Designing a minibinder against a putative integron gene cassette protein

The target is a bacterial putative integron gene cassette protein, or possibly one domain of it: MVELTKEFLELEGVIARKSLLDAIQSDQSNPGCERRTFNFNLFDVEIDYVSGSVTVEDAISPCRDELVPLAAFLDVLRSV

The starting binder has 71 residues: DTSHLSRPARRFLMSIIRRLGQVLGNYAETLRIYQQAVADGDTAKAEAARQELENLAIMKRRALAAIPKNQ

This is the structural model for those sequences.
């Protein structure tokens, strides 16, 4: 279930999809990048390249977060 | 400053206020983009900006609702 990730993209995805895809592509081309954090309007996204996981967090609601495999996250970002 | 909020609650409040400011700034910028696109006759750009304005309005309301009310 990727309910929080879908909510994030519904609200912020117009700008966030491109920012995330561009940054991830760049990060994957640069050796040594282990982690990347994005602070959007109401959501934060943390990518852990070592573990291959992404945390999507609702920054204004305590304990609302979702852990997603990086590959699955990219699939969601690329879907139309 | 808020009255007797705990330290974690104060940090949370400050985060919400910062996010609200960010949302409001992005709204003002997106409105300017919308108005320019309408003036240019760029229908696709105007529609994308209009959708973003709707999303930012929702985000503003969520941030405001998350602020603890005055005692």
């Amino acid at each position: 279930m990727v309910e929080l990730t879908k909510e994030f993209l519904e609200l912020e995805g117009v700008i966030a999809r491109k920012s995330l895809l561009d940054a991830i592509q760049s990060d994957q081309s640069n050796p040594g990048c282990e982690r990347r954090t994005f602070n959007f309007n109401l959501f934060d996204v943390e990518i852990d390249y070592v573990s291959g996981s992404v945390t999507v967090e609702d920054a204004i609601s305590p304990c609302r977060d979702e852990l997603v495999p990086l590959a699955a996250f990219l699939d969601v970002l690329r879907s139309v | 400053d808020t009255s007797h909020l705990s330290r974690p609650a104060r940090r949370f409040l400050m985060s919400i206020i910062r996010r609200l400011g960010q949302v409001l700034g992005n709204y003002a910028e997106t409105l300017r983009i919308y108005q320019q696109a309408v003036a240019d006759g760029d229908t696709a750009k105007a529609e994308a900006a209009r959708q973003e304005l709707e999303n930012l309005a929702i985000m503003k309301r969520r941030a405001l609702a998350a602020i603890p009310k005055n005692q």

The site on the target combines a helical face (E7, E10, L11, E12, V14, I15), strand residues (N39, F40, F43, D44) and loop residues (N41, L42, A59, I60, P62, R64). The binder meets it with two helices. All structures and effects on binding here are a computational model's estimates, not measurements.

Each variant is compared with the parent sequence, the best design up to that point. Replacements always refer to the binder.

What happens with R19W, V23S, E52Q and N55Y? R19 hydrogen-bonds to the backbone of target F40 and N41, forms a salt bridge with D44, and lies against A59 and I60. Binder V23 rests on target N41, N55 on L11, and E52 grazes V14 and I15. Predicted binding is greatly reduced, and no reliable complex emerges. Tryptophan cannot reproduce arginine's charged, branching hydrogen bonds, a plausible cause, though any of the four replacements may contribute.

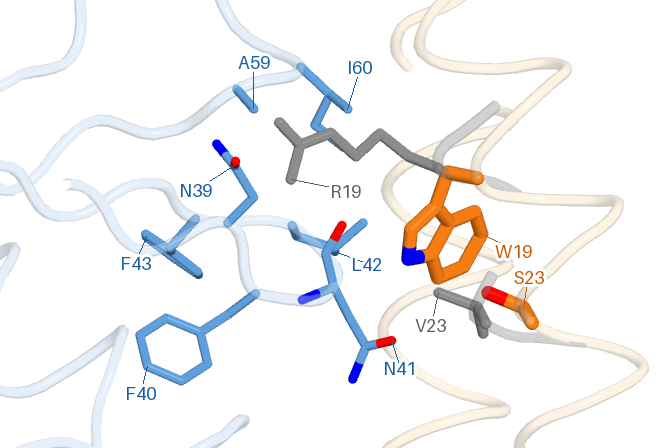
R19W and V23S overlaid on the parent's pose near target F40, N41 and I60, with old side chains gray, new ones orange and target residues blue. The close-ups each come from a single predicted structure, whose polar contacts are dashed; the text follows the consensus of the predictions, so the two can differ.

How do R19L, Q22E and A66M fare? Like R19, Q22 hydrogen-bonds to the target's F40 backbone, while A66 sits against target I60. The calculation strongly disfavors this variant and cannot place it with confidence. Leucine has no polar tip, and glutamate cannot donate a hydrogen bond, so both probably leave the target's backbone without partners.

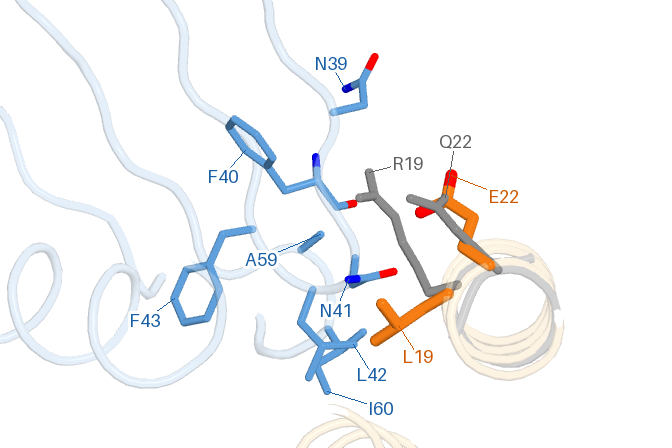
R19L and Q22E overlaid on the parent's pose near target F40, N41 and I60.

What about V23T, A28S and N55S? V23 and N55 cover target N41 and L11 respectively, and A28 has no lasting contact. The modelled interaction gets weaker. T23 only brushes target N41 and L42, S55 only brushes E10 and L11, and S28 stays clear. The hydrogen bonds from R19 to the target's N41 backbone and from Q22 to its F40 backbone disappear. Looser packing may unsettle these neighboring bonds.

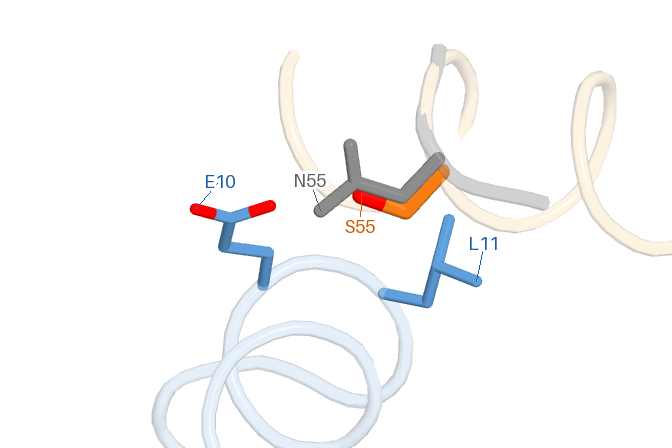
N55S beside target E10 and L11.

What follows from Q22H, N55W and R62N? Q22 bonds to target F40, and N55 touches L11. R62 forms a salt bridge with target E7 and lies along L11 and L42, though close to the like charge of R64. The variant is predicted to destabilize the complex severely, leaving no dependable pose. Asparagine is short and neutral, so it would forfeit the salt bridge, and tryptophan may crowd L11.

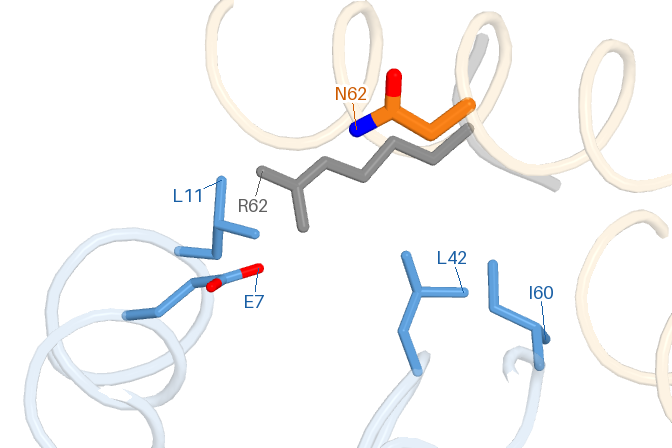
R62N overlaid on the parent's pose near target E7, L11 and L42.

Now take T2L, A28S, Q35R and A48K, where none of the old residues steadily touches the target. What would you expect? Predicted binding is improved, and this becomes the parent sequence. Only K48 gains a contact, with target V14. The hydrocarbon stretch of lysine can cover a valine that alanine cannot reach, although the other replacements may share the credit.

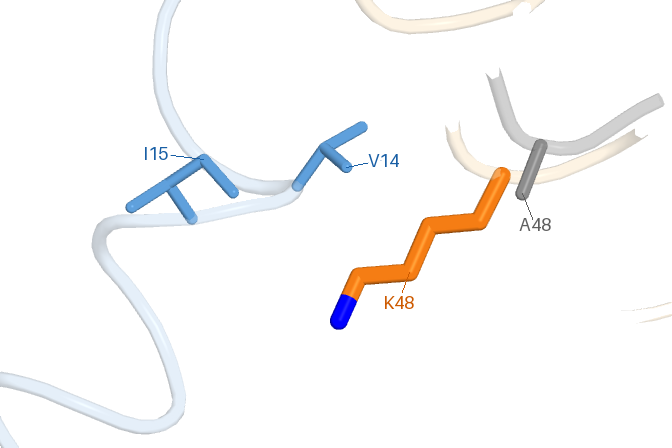
A48K beside target V14 and I15.

What do I16F, R19K and M59I do? I16 leans on target I60, R19 bonds to F40, N41 and D44, and M59 nestles among L11, E12, N41 and L42. The modelled interaction gets far weaker, with no trustworthy arrangement. Lysine keeps the charge but lacks arginine's broad hydrogen-bonding head, and branched isoleucine may fit poorly where flexible methionine lay.

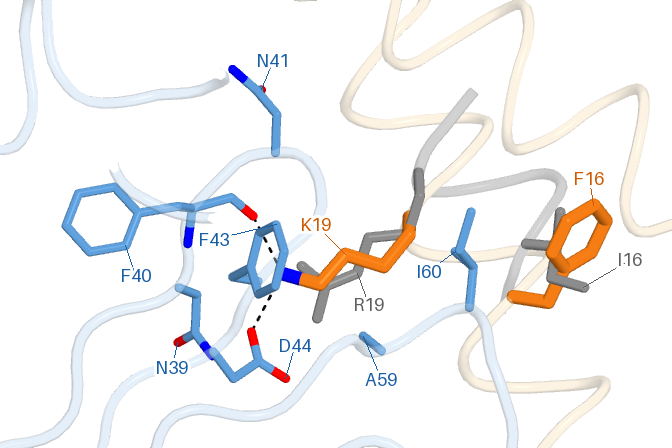
R19K and I16F near target F40, N41, D44 and I60.

And R19F, K48V and A63L? R19 holds its polar network, K48 covers target V14, and A63 skims L42 and I60. This combination is heavily disfavored by the calculation, which settles on no convincing pose. A phenyl ring offers nothing to the target's backbone oxygens or to D44, which probably outweighs any extra packing.

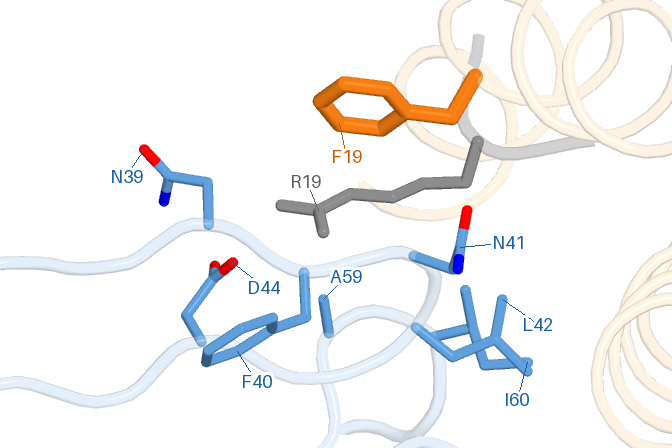
R19F overlaid on the parent's pose near target F40, N41 and D44.

Where do R19H, K48Y and A66R lead? They alter the arginine paired with target D44, the lysine on V14 and the alanine on I60. Predicted binding is sharply reduced, and the binder's placement is uncertain. Histidine is polar but short and mostly uncharged, so it probably cannot span arginine's partners. The bulk added at 66 could also interfere.

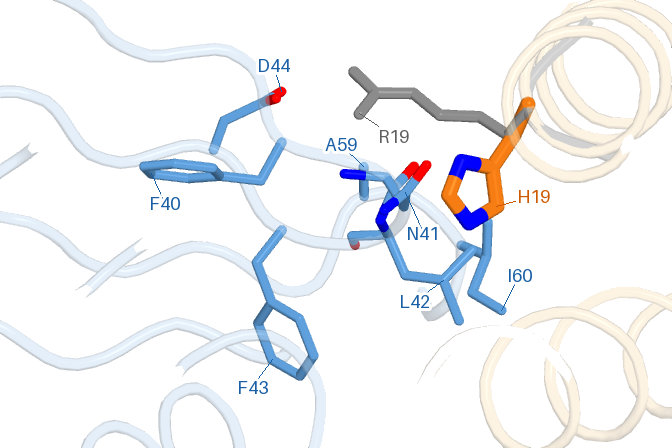
R19H overlaid on the parent's pose near target F40, N41 and D44.

What of V23T, K48E and R61P? V23 touches target N41, K48 touches V14, and R61 has no stable contact. A large destabilization of the complex is predicted, without a credible pose. Proline disrupts helical hydrogen bonding, and here it falls between M59 and R62, so a distorted second helix is a reasonable suspect.

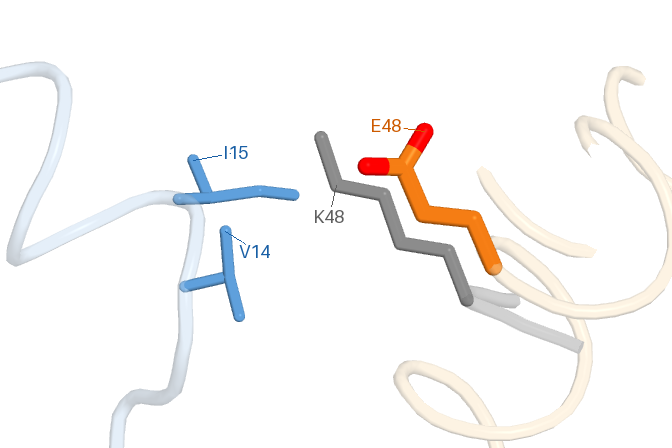
K48E beside target V14 and I15.

Suppose K48E comes with P8R and R61G instead. Of the old residues, only K48 contacts the target, at V14. What then? Predicted binding is essentially unchanged, and the parent sequence stays. E48 still lies on V14, while R8 and G61 make no lasting contact. This suggests that reach matters more than charge at 48, and that the previous loss owes more to R61P or V23T.

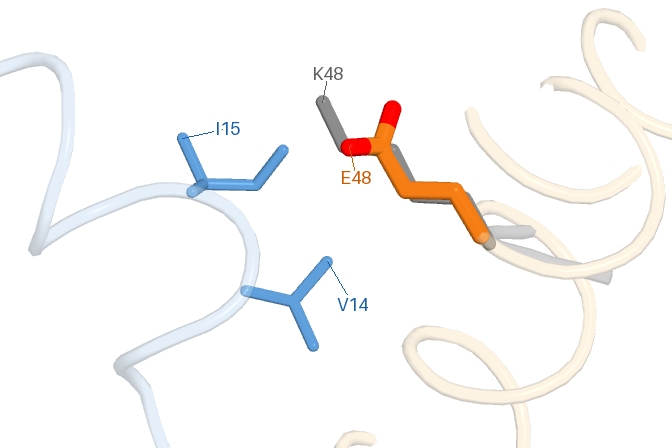
K48E with target V14 and I15.

How does the complex respond to F12E, E52T, M59F and R62N? F12 covers target I60, S61 and P62, and E52 now rests on V14. M59 and R62 flank target L11, with R62 paired to E7. The modelled interaction gets much weaker, and no pose is well supported. Likely costs include a charge on a largely nonpolar patch, a rigid ring at 59 and the missing salt bridge.

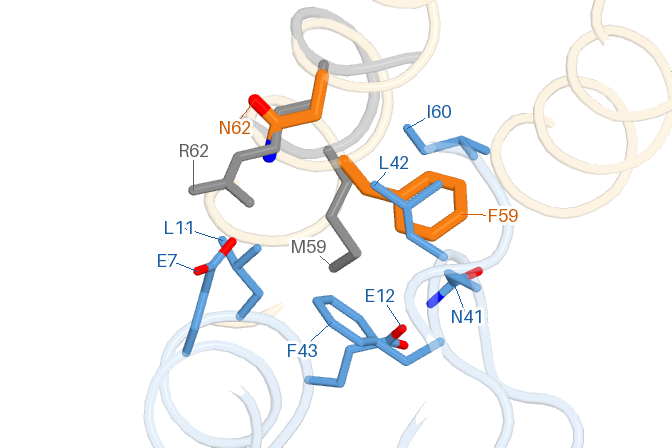
R62N and M59F overlaid on the parent's pose near target E7, L11 and L42.

What comes of F12L, L56M and A66G? F12 lies over target I60 through P62, L56 grazes N41, and A66 meets I60. Predicted binding is greatly reduced, with no secure placement. Glycine removes the methyl group facing I60 and tends to loosen helices, but the three effects cannot be separated here.

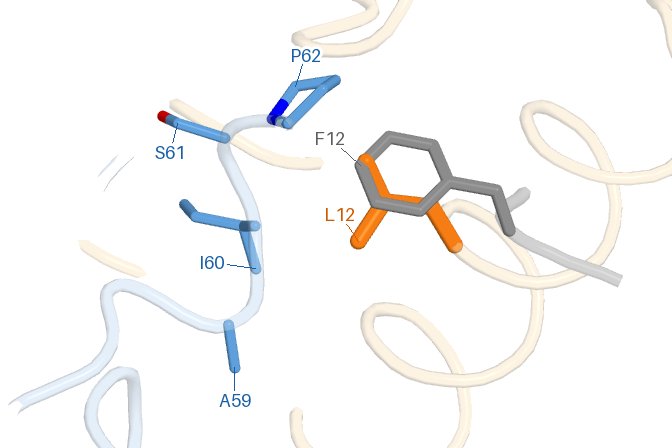
F12L overlaid on the parent's pose near target I60, S61 and P62.

And if F12L comes with D1S and G25S, at positions with no steady target contact? This variant is favored by the calculation and becomes the parent sequence. L12 keeps target I60 and P62 but gives up S61, and neither serine engages the target. Serine at 25 may steady the helix relative to glycine, though the contacts do not explain the gain. Since leucine is tolerated, L56M or A66G is the likelier cause of the previous loss.

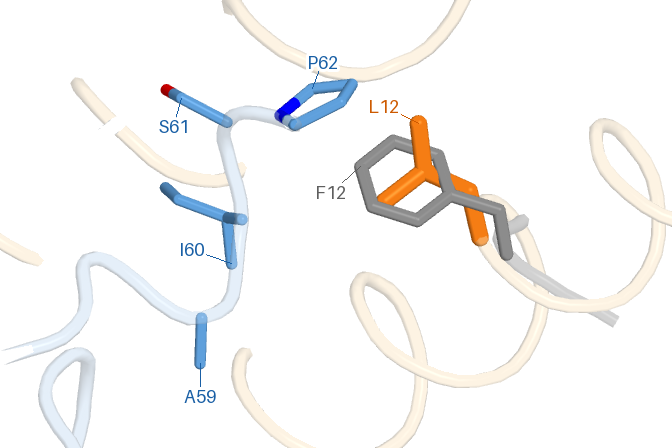
F12L beside target I60, S61 and P62.

What happens with Q22H, K48I, L56H and M59N? Q22 bonds to target F40, K48 covers V14, L56 skims N41, and M59 fills the space between L11 and L42. The variant is predicted to destabilize the complex greatly. New hydrogen bonds do form, from H56 to target N41, N59 to the L11 backbone, and S15 to the A59 backbone, and N59 still touches N41 and L42. But H22 only grazes F40 and N41, R19 loses its bond to the N41 backbone, and binder positions 48, 51 and 52 all leave V14. The added polar bonds apparently cannot repay these losses.

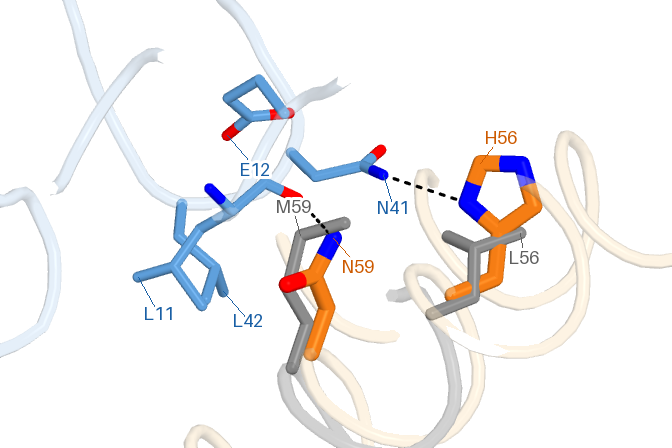
M59N and L56H near target L11, E12, N41 and L42.

What about K45A, Q51R and P68A? Q51 touches target V14, while K45 and P68 stay off the interface. The modelled interaction gets stronger, making this the parent sequence. R51 remains on V14, the alanines add no contact, and L12 slips off target I60. The contacts offer little explanation. Alanine may regularize the second helix, and arginine may suit the acidic target.

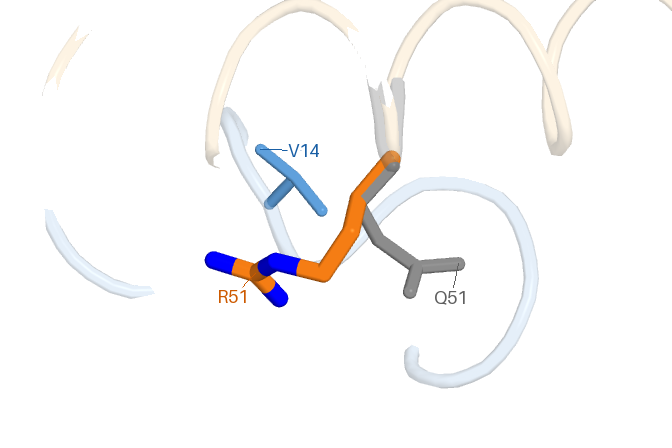
Q51R beside target V14.

How do R51W, R62K and A63F compare? R51 lies on target V14, R62 pairs with E7 and touches L11, and A63 brushes I60. Predicted binding is much reduced. W51 keeps V14, and K62 keeps the salt bridge but loses L11. F63 presses against target L42 and I60, while R19 loses its packing on A59 and I60. The new ring may be displacing that arginine.

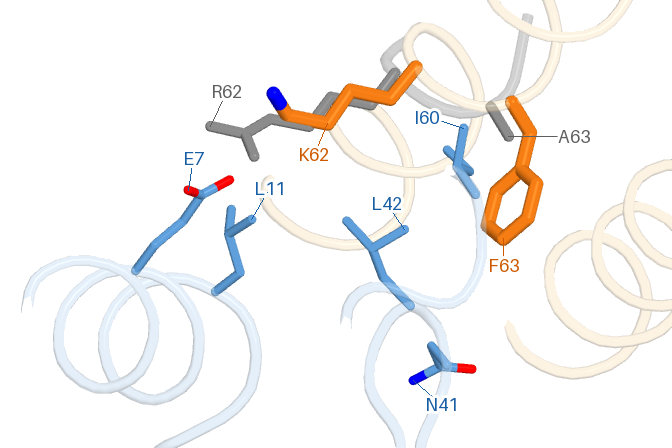
R62K and A63F near target E7, L11, L42 and I60.

The best design overall carries D1S, T2L, F12L, G25S, A28S, Q35R, K45A, A48K, Q51R and P68A. Its interface is confidently modelled, and predicted binding is greatly improved over the start.

Its sequence is: SLSHLSRPARRLLMSIIRRLGQVLSNYSETLRIYRQAVADGDTAAAEKARRELENLAIMKRRALAAIAKNQ

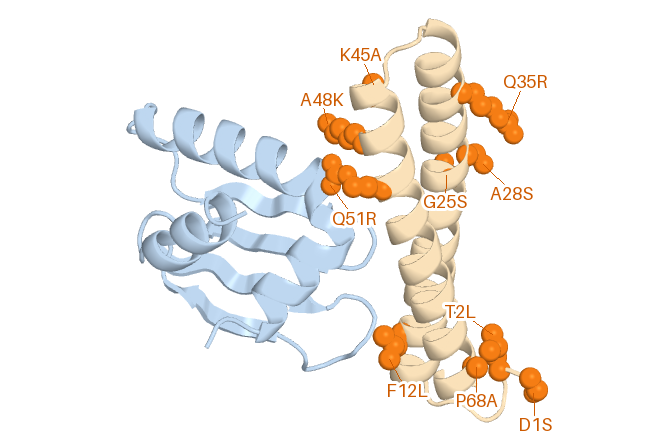
The final complex, with the target pale blue, the binder pale orange and side chains that differ from the start as orange spheres.

What, then, does this target want? The predictions favor arginine at binder position 19, bonding to the backbone of target F40 and N41 and pairing with D44. Every variant that replaces it fares far worse, although always alongside other replacements. Nearby, binder V23 and N26 meet target N41, while nonpolar L12 covers P62, and I16 and A66 cover I60.

On the second helix, they favor flexible M59 between target L11 and L42, I58 on L11, N55 on L11 and bonded to the E10 backbone, and R62 reaching both E7 and L11. Long side chains at 48, 51 and 52 cover target V14, with either charge tolerated at 48.

The predictions argue against bulky rings at 55, 59 and 63, charge at 12, proline at 61, glycine at 66, and trading nonpolar packing for scattered hydrogen bonds. They favor preserving the central contacts while refining the edges and the helices that support them.